Interviewer: The target is the flagellar protein FliJ from Oceanobacillus, or possibly one domain of it.

Target sequence: MNKVEALNKQISQIQEEQLAISKSFTEIDNEENELVEIMKRNRRLFDQLKYSWHKDRELSETFDNNKNELDHYTSKISEIIYQKRVELLKKKKTLHLSEEDLMYQRRLLHMEGK

Starting binder, a minibinder of 74 residues: MDEEKLKKKIENAKDMFDFLRDFKKLARKVLKDDDGGDDIEEQVETQIEQIAELLARIVRKAEEEEELIEELEE

Modelled complex:
């Protein structure tokens, strides 16, 4: 019975980590949604500034340059969010395989009468 | 006549300051756990400061144009 109790404890710990991973996915989804909204606001606001100041060529070019630089950083942030998701998917897979292995070991103990 | 256009220009600048604040918050949130995040966060803050300075210049330019128009309309 100590072996079954140890397996049950390990499975419970993995299930707690799986819940934490699910919460982390929700947080990453929120970050991605916030970035999409940031990108929409960036486009709209710079277009409004360019329209308001279109007769000043030097200022319009400066707006274009600053927009392009900010677009560059939104792309970098998007890549980081993507990499966070990739790492969470790897963790999720590892936890699933560990859970399956422990449940199989528990089933074997039950069949052996241990 | 063009007071509405001036109010819109100032409002656009205020909206842009709010956007820069929100973008800075998002960048900090995303980058705090990233190994290279400190360098990118600093670069983002520098870019935001440059844009904020540009917006401040735009607001002053719009206010100067309003003052000149008021003087000509005496």
């Amino acid at each position: 019975m100590n072996k079954v109790e140890a397996l049950n404890k390990q499975i419970s710990q993995i299930q707690e980590e799986q819940l934490a991973i699910s919460k982390s996915f929700t947080e990453i989804d929120n970050e991605e949604n916030e970035l999409v909204e940031i990108m929409k606001r960036n486009r709209r606001l710079f277009d409004q500034l360019k329209y308001s100041w279109h007769k000043d060529r030097e200022l319009s070019e400066t707006f274009d340059n600053n927009k392009n630089e900010l677009d560059h950083y939104t792309s970098k942030i998007s890549e980081i969010i993507y990499q966070k998701r990739v790492e969470l998917l790897k963790k999720k897979k590892t936890l699933h395989l560990s859970e399956e292995d422990l449940m199989y070991q528990r089933r074997l103990l039950h069949m052996e009468g241990k | 006549m063009d007071e509405e256009k001036l109010k819109k220009k100032i409002e656009n600048a205020k909206d842009m300051f709010d956007f820069l604040r929100d973008f800075k918050k998002l960048a900090r949130k995303v980058l705090k756990d990233d190994d290279g995040g400190d360098d990118i966060e600093e670069q983002v803050e520098t870019q935001i400061e440059q844009i904020a300075e540009l917006l401040a210049r735009i607001v002053r330019k719009a206010e100067e144009e309003e003052e000149l128009i008021e003087e000509l309309e005496e």

How does it sit?

Designer: Every structure and outcome here is computed by a model rather than measured. The binder lays two helices along a helical face of the target. On binder helix 1, M16, F19, F23, L26 and V30 meet a largely hydrophobic strip that includes target L45, F46, I38, L70 and I77. On binder helix 2, V44 rests against target Y73, while I58 and A62 reach target W53. Binder D22, K29 and K61 form salt bridges with target R41, E34 and D56, respectively.

Interviewer: The first variant changes the binder near the end of helix 1. What does L31R do?

Designer: It is predicted to be neutral. The leucine only grazes target I80, and the arginine finds no lasting partner, so there seems to be little at stake. The starting design remains the best design so far.

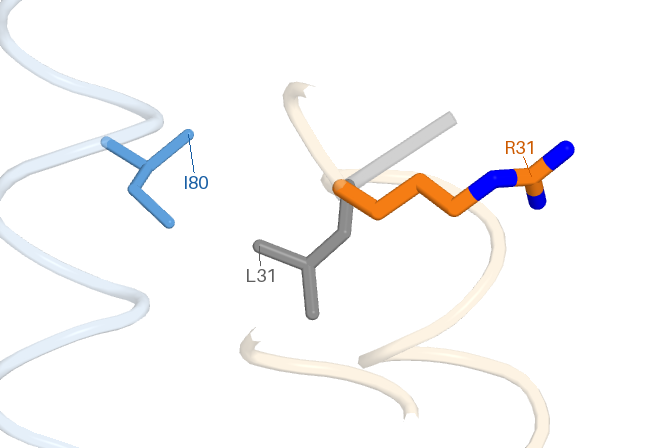
L31R beside target I80, with the old side chain gray, the new one orange and target residues blue. In every panel, a dashed line is a polar contact in that particular model; the text follows the consensus of the predictions, so the two can differ.

Interviewer: What about M16V, F19S, G37N and Q47A together?

Designer: The modelled interaction holds about level, and none is kept. Valine still meets target L45 and F46 but no longer L49. Serine exchanges the ring's broad packing for hydrogen bonds to target R41 and N42. Alanine gives up the hydrogen bonds to target N66 and E69, and asparagine just brushes target I80. Gains and losses may cancel.

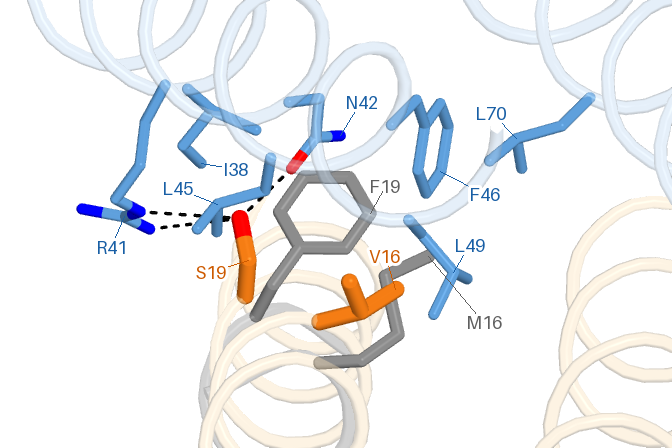
F19S and M16V among target I38, R41, N42, L45, F46, L49 and L70.

Interviewer: And A62E, on helix 2?

Designer: The predicted effect is strongly negative. Glutamate lies against target W53, as alanine does, so the contacts alone don't explain it. One possibility is that a larger, charged group is costly to hold against that ring.

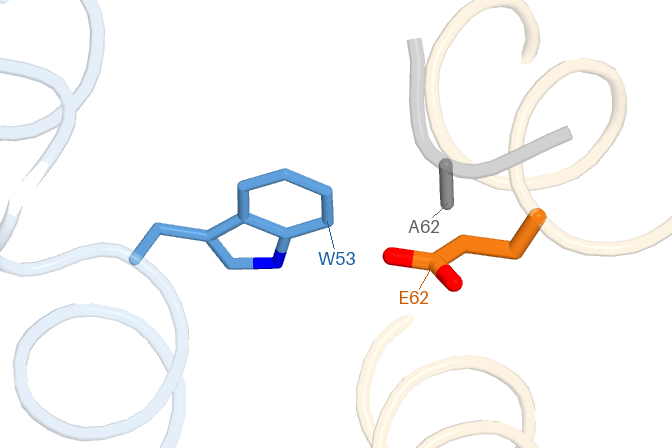
A62E next to target W53.

Interviewer: How does F19K fare?

Designer: The modelled interface deteriorates sharply, and the model can no longer place the binder reliably. Phenylalanine covers target I38, R41, N42, L45 and L70. Since the variant with serine here holds up, losing the ring is probably not the whole cause. A positive charge near target R41 is a plausible culprit.

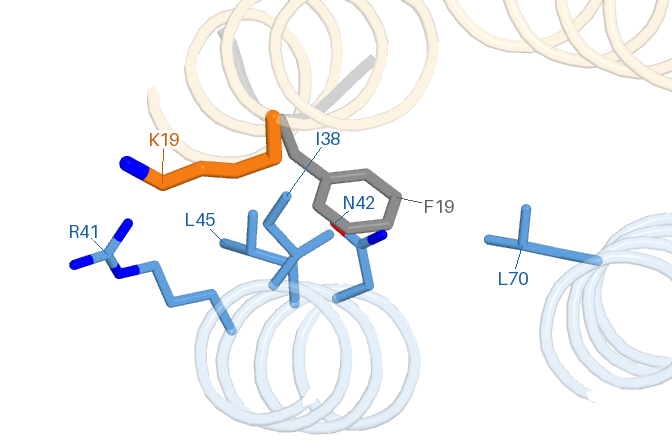
F19K with target I38, R41, N42, L45 and L70.

Interviewer: What happens with K9R, D18Y, V44D and L54M?

Designer: The combination is predicted to be highly deleterious, leaving no dependable arrangement to inspect. The original binder has K9 against target S52 and W53, D18 just within reach of target R41, V44 on target Y73, and L54 on target T62 and F63. A carboxylate facing Y73 looks suspect, but no change is isolated.

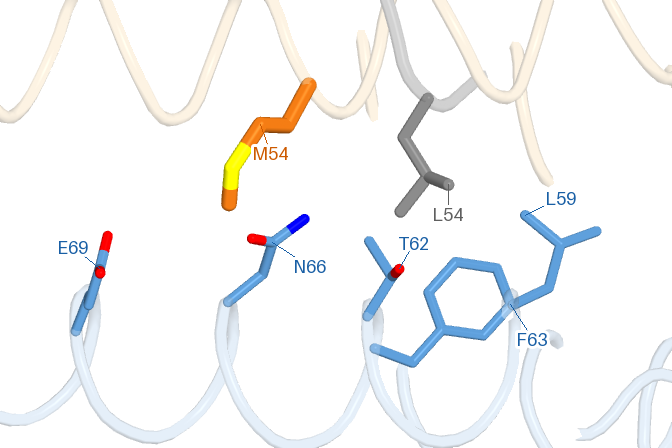
L54M near target L59, T62, F63, N66 and E69.

Interviewer: And V44A by itself?

Designer: The modelled interaction gets much weaker, and the binder's position becomes uncertain. Valine presents a branched hydrophobic surface to target Y73. Alanine may be too short to support that ring, or to fill the space around it.

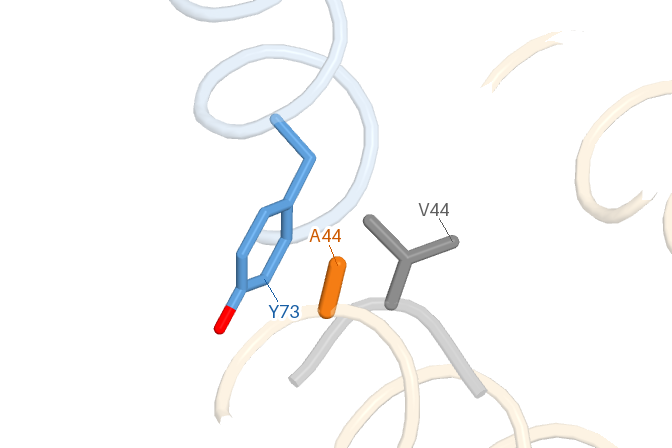
V44A beside target Y73.

Interviewer: K9E reverses a charge on helix 1. What follows?

Designer: The predicted effect is negligible, so lysine stays. It rests against target S52 and W53, whereas glutamate hydrogen-bonds to both and still leans on W53. A few contacts go elsewhere, including the bond from binder N12 to target S52. Apparently this site accepts either charge.

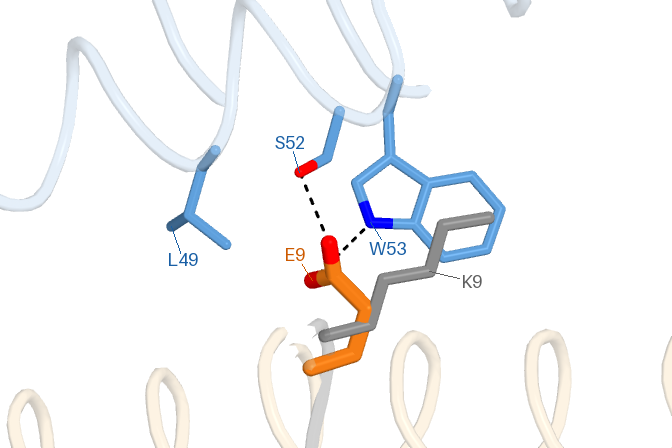
K9E with target L49, S52 and W53.

Interviewer: What does M16F do?

Designer: The modelled interface deteriorates badly. Phenylalanine meets the same target residues as methionine, L45, F46 and L49, so no missing partner accounts for it. I would infer that a bulky, rigid ring fits poorly where a flexible chain can adapt.

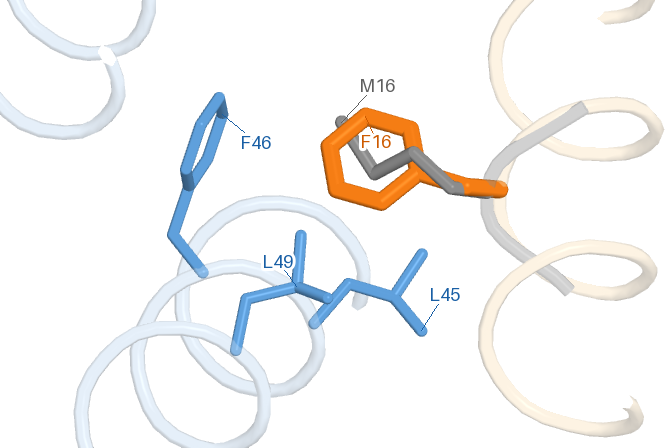
M16F against target L45, F46 and L49.

Interviewer: Take N12L, F19L, F23L and L26F as a set.

Designer: The predicted effect is negative. Binder L12 swaps a hydrogen bond to target S52 for packing against target Q48 and L49. Binder L19 loses target I38 and L70, binder L23 loses target I77, and binder F26 adds target E31. Thinner coverage of the hydrophobic strip may be the cost, though I can't assign it to one change.

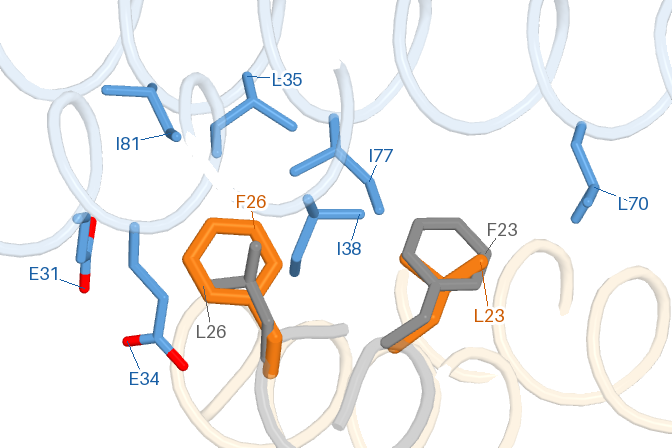
L26F and F23L among target E31, E34, L35, I38, L70, I77 and I81.

Interviewer: How about L26Q, K29E, V44I and Q47V?

Designer: The modelled interaction gets far weaker. Binder Q26 keeps the leucine's partners and bonds to the backbone of target E31, but it brings a polar group beside target L35 and I38. K29E removes the salt bridge to target E34 and puts an acid near acids. Isoleucine retains target Y73, while valine loses the hydrogen bonds to target N66 and E69. Several of these could contribute.

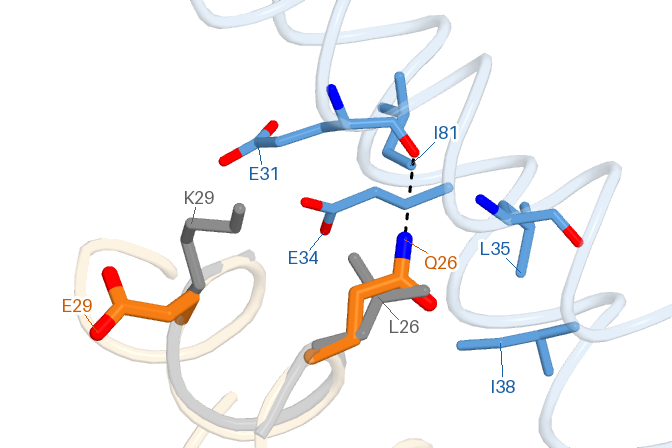
L26Q and K29E with target E31, E34, L35, I38 and I81.

Interviewer: What comes of A27G, within helix 1?

Designer: It is predicted to be severely deleterious, with no trustworthy placement of the binder. Alanine makes only glancing contact with target I77, which hardly explains so large a drop. Glycine tends to destabilize helices, so it may loosen the stretch carrying binder F23, L26 and V30.

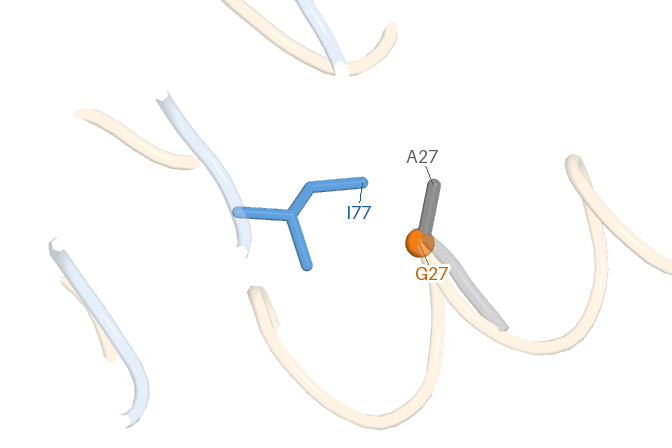
A27G near target I77.

Interviewer: Back at position 19, what about F19T?

Designer: The modelled interface is essentially as good as before, and the starting design stays. Of the ring's partners, threonine keeps only target N42. Meanwhile, binder M16, D22 and F23 pick up target N42, I38 and L35, respectively. The neighbors seem able to compensate for a small, uncharged residue here.

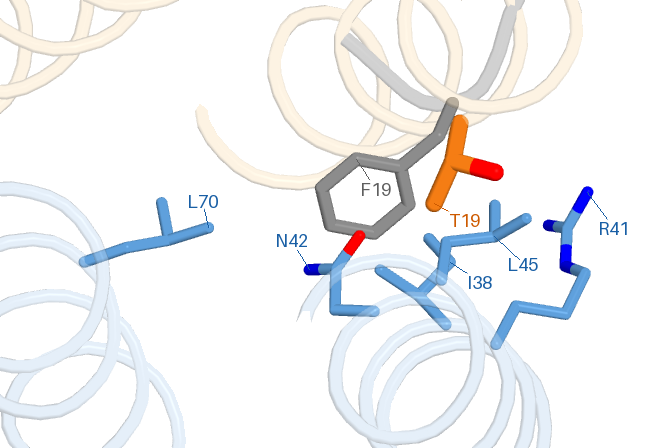
F19T with target I38, R41, N42, L45 and L70.

Interviewer: And K61E, on helix 2?

Designer: The modelled interaction gets stronger, making this the best design so far, and K61E carries forward. Lysine lies against target W53 and forms a salt bridge with target D56, while glutamate has no consistent partner. Those losses don't explain a gain. Binder I51 newly reaches target F46, so the helix may settle differently. A salt bridge in a model is not necessarily worth preserving.

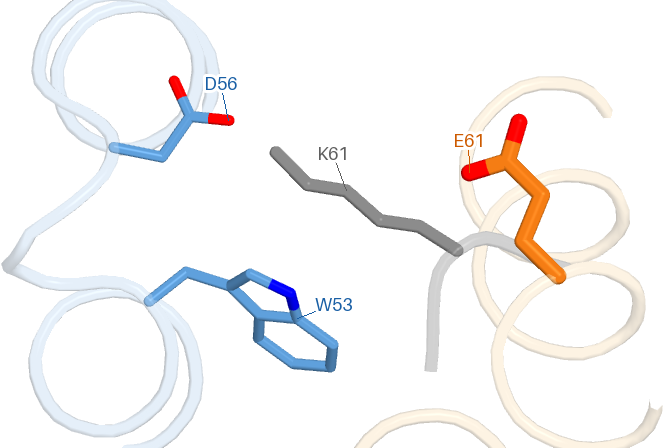
K61E near target W53 and D56.

Interviewer: On that background, what do F19S, K24R, I40L and I51Q do?

Designer: They are predicted to be beneficial, and all four join K61E in the best design so far. Serine replaces the ring's broad packing with hydrogen bonds to target R41 and N42. Position 24 stays clear of the target. Binder L40 settles against target Y73 and K76, which isoleucine only skims. Binder Q51 gives up target F46 and L70 but bonds to the backbone of target N66. Binder D15, M16 and L20 also gain contacts. Pairing polar groups with polar partners may help, but the credit belongs to the set.

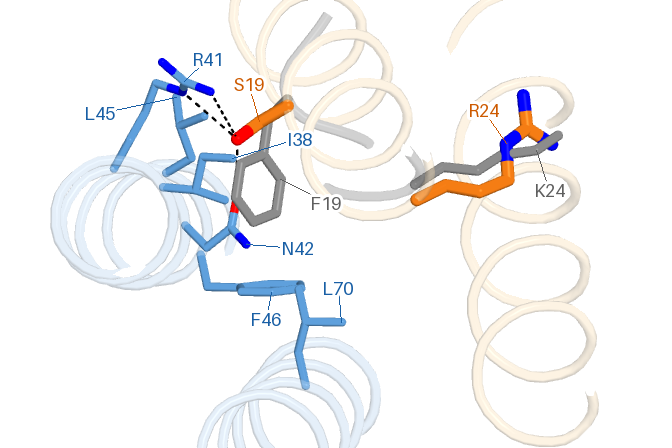
F19S and K24R with target I38, R41, N42, L45, F46 and L70.

Interviewer: From there, what does F23Y do?

Designer: The predicted effect is neutral, so phenylalanine stays. Tyrosine keeps target I38, L70 and I77, adds M39, and hydrogen-bonds to T74 and the backbone of L70 and T74. It loses packing against target L35 and Y73. The new bonds may only repay the cost of burying a hydroxyl.

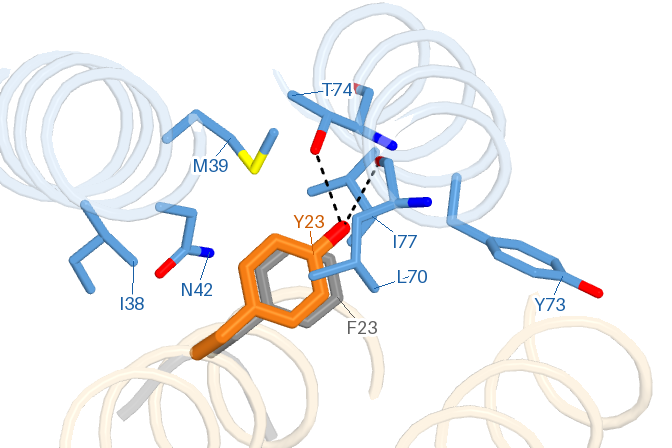
F23Y among target I38, M39, N42, L70, Y73, T74 and I77.

Interviewer: How does V44L compare?

Designer: The modelled interaction is about as strong, and the change is not adopted. Leucine rests on target Y73 just as valine does. Nearby, target I77 exchanges binder F23 for binder L31. There appears to be room for a longer side chain, but no reward for it.

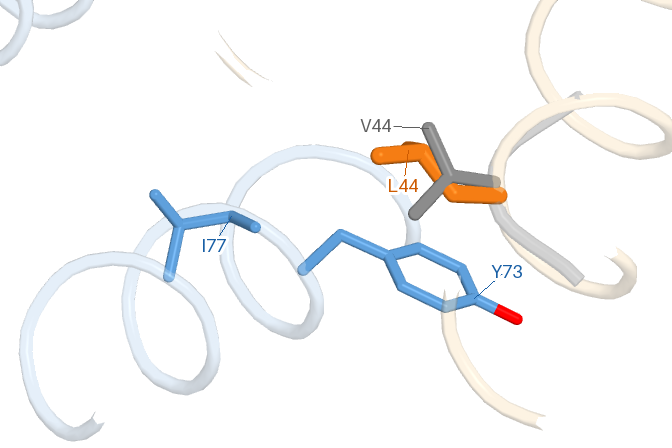
V44L with target Y73 and I77.

Interviewer: And S19A?

Designer: That is predicted to be neutral, and serine remains. Alanine still touches target R41 but cannot make the side-chain hydrogen bonds to target R41 and N42. This suggests that those bonds contribute little, and that being small and uncharged is enough here.

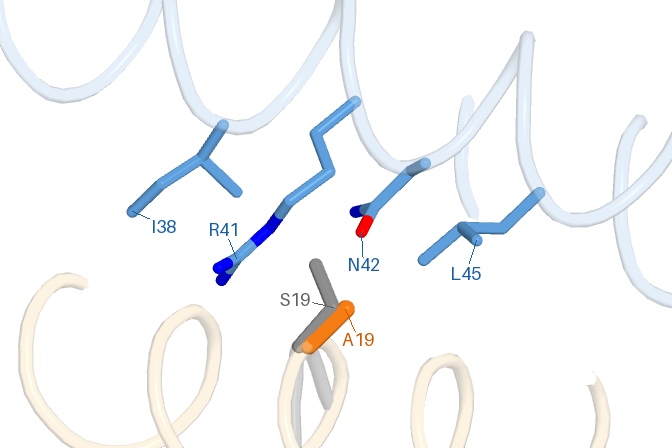
S19A beside target I38, R41, N42 and L45.

Interviewer: What is the result of Q51Y?

Designer: The modelled interface deteriorates greatly. Tyrosine lies against target F63 and N66 and loses the glutamine's bond to the N66 backbone. Isoleucine lacks that bond too and is tolerated, so crowding by the ring is the likelier explanation.

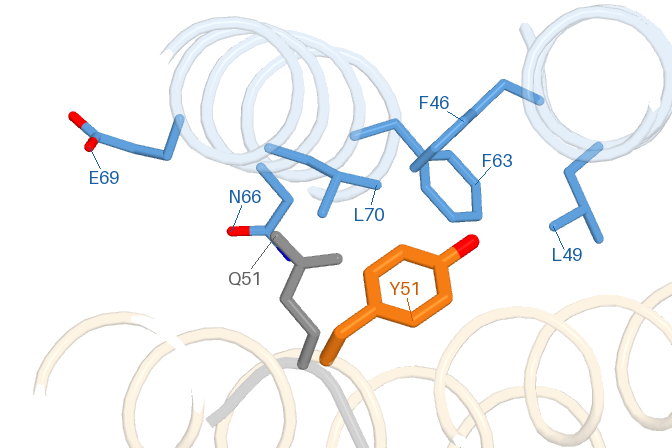
Q51Y among target F46, L49, F63, N66, E69 and L70.

Interviewer: What about K9R, M16A, V44T and Q51I?

Designer: Together they make little predicted difference and are not kept. Arginine preserves the lysine's contacts with target S52 and W53. Alanine holds target L45 and F46 but releases N42 and L49. Threonine, shaped much like valine, stays on target Y73. Isoleucine trades the backbone bond to target N66 for renewed packing against F46 and L70. Individual effects could be offsetting one another.

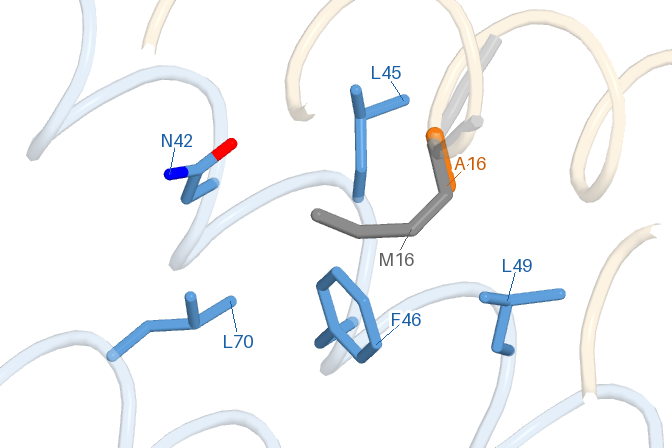
M16A with target N42, L45, F46, L49 and L70.

Interviewer: Which design comes out best overall?

Designer: The one carrying F19S, K24R, I40L, I51Q and K61E. It is predicted to improve on the start, and its interface is modelled with confidence.

Final sequence: MDEEKLKKKIENAKDMFDSLRDFRKLARKVLKDDDGGDDLEEQVETQIEQQAELLARIVREAEEEEELIEELEE

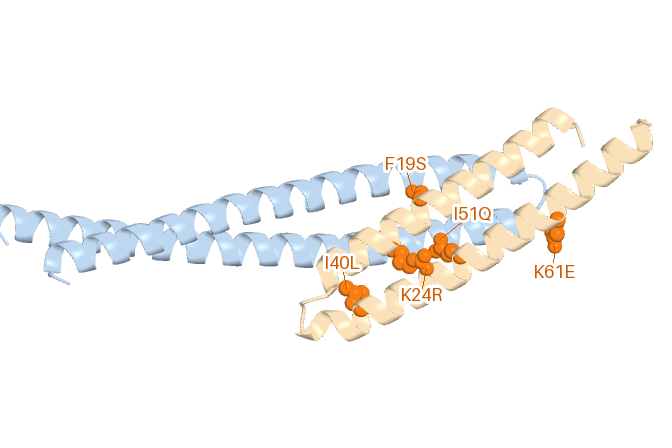
The whole final complex, with the target pale blue, the binder pale orange and the side chains that differ from the start as orange spheres.

Interviewer: So what does this target want from a binder?

Designer: The predictions favor a hydrophobic ridge along binder helix 1. Position 23 carries much of it, with phenylalanine or tyrosine reaching target I38, L70 and I77. Binder L26 covers target L35 and I38, and binder V30 meets target I77, I80 and I81, although neither is tested alone. Binder position 16, facing target L45 and F46, suits methionine and tolerates smaller residues in combinations. Binder position 19, beside target R41 and N42, needs no ring, since serine, threonine and alanine all serve.

On helix 2, the predictions favor valine or leucine at binder position 44 against target Y73, with binder L40 alongside as part of a beneficial set. Glutamine or isoleucine suits binder position 51, near target N66. Binder I58, never varied, holds the far end against target W53, L59 and F63, and glutamate is preferred to lysine at binder position 61.

In the binder, the predictions argue against phenylalanine at 16, lysine at 19, glycine at 27, alanine at 44, tyrosine at 51 and glutamate at 62. They favor side chains that fit the available space within intact helices, and extra hydrogen bonds or salt bridges do not by themselves bring stronger predicted binding.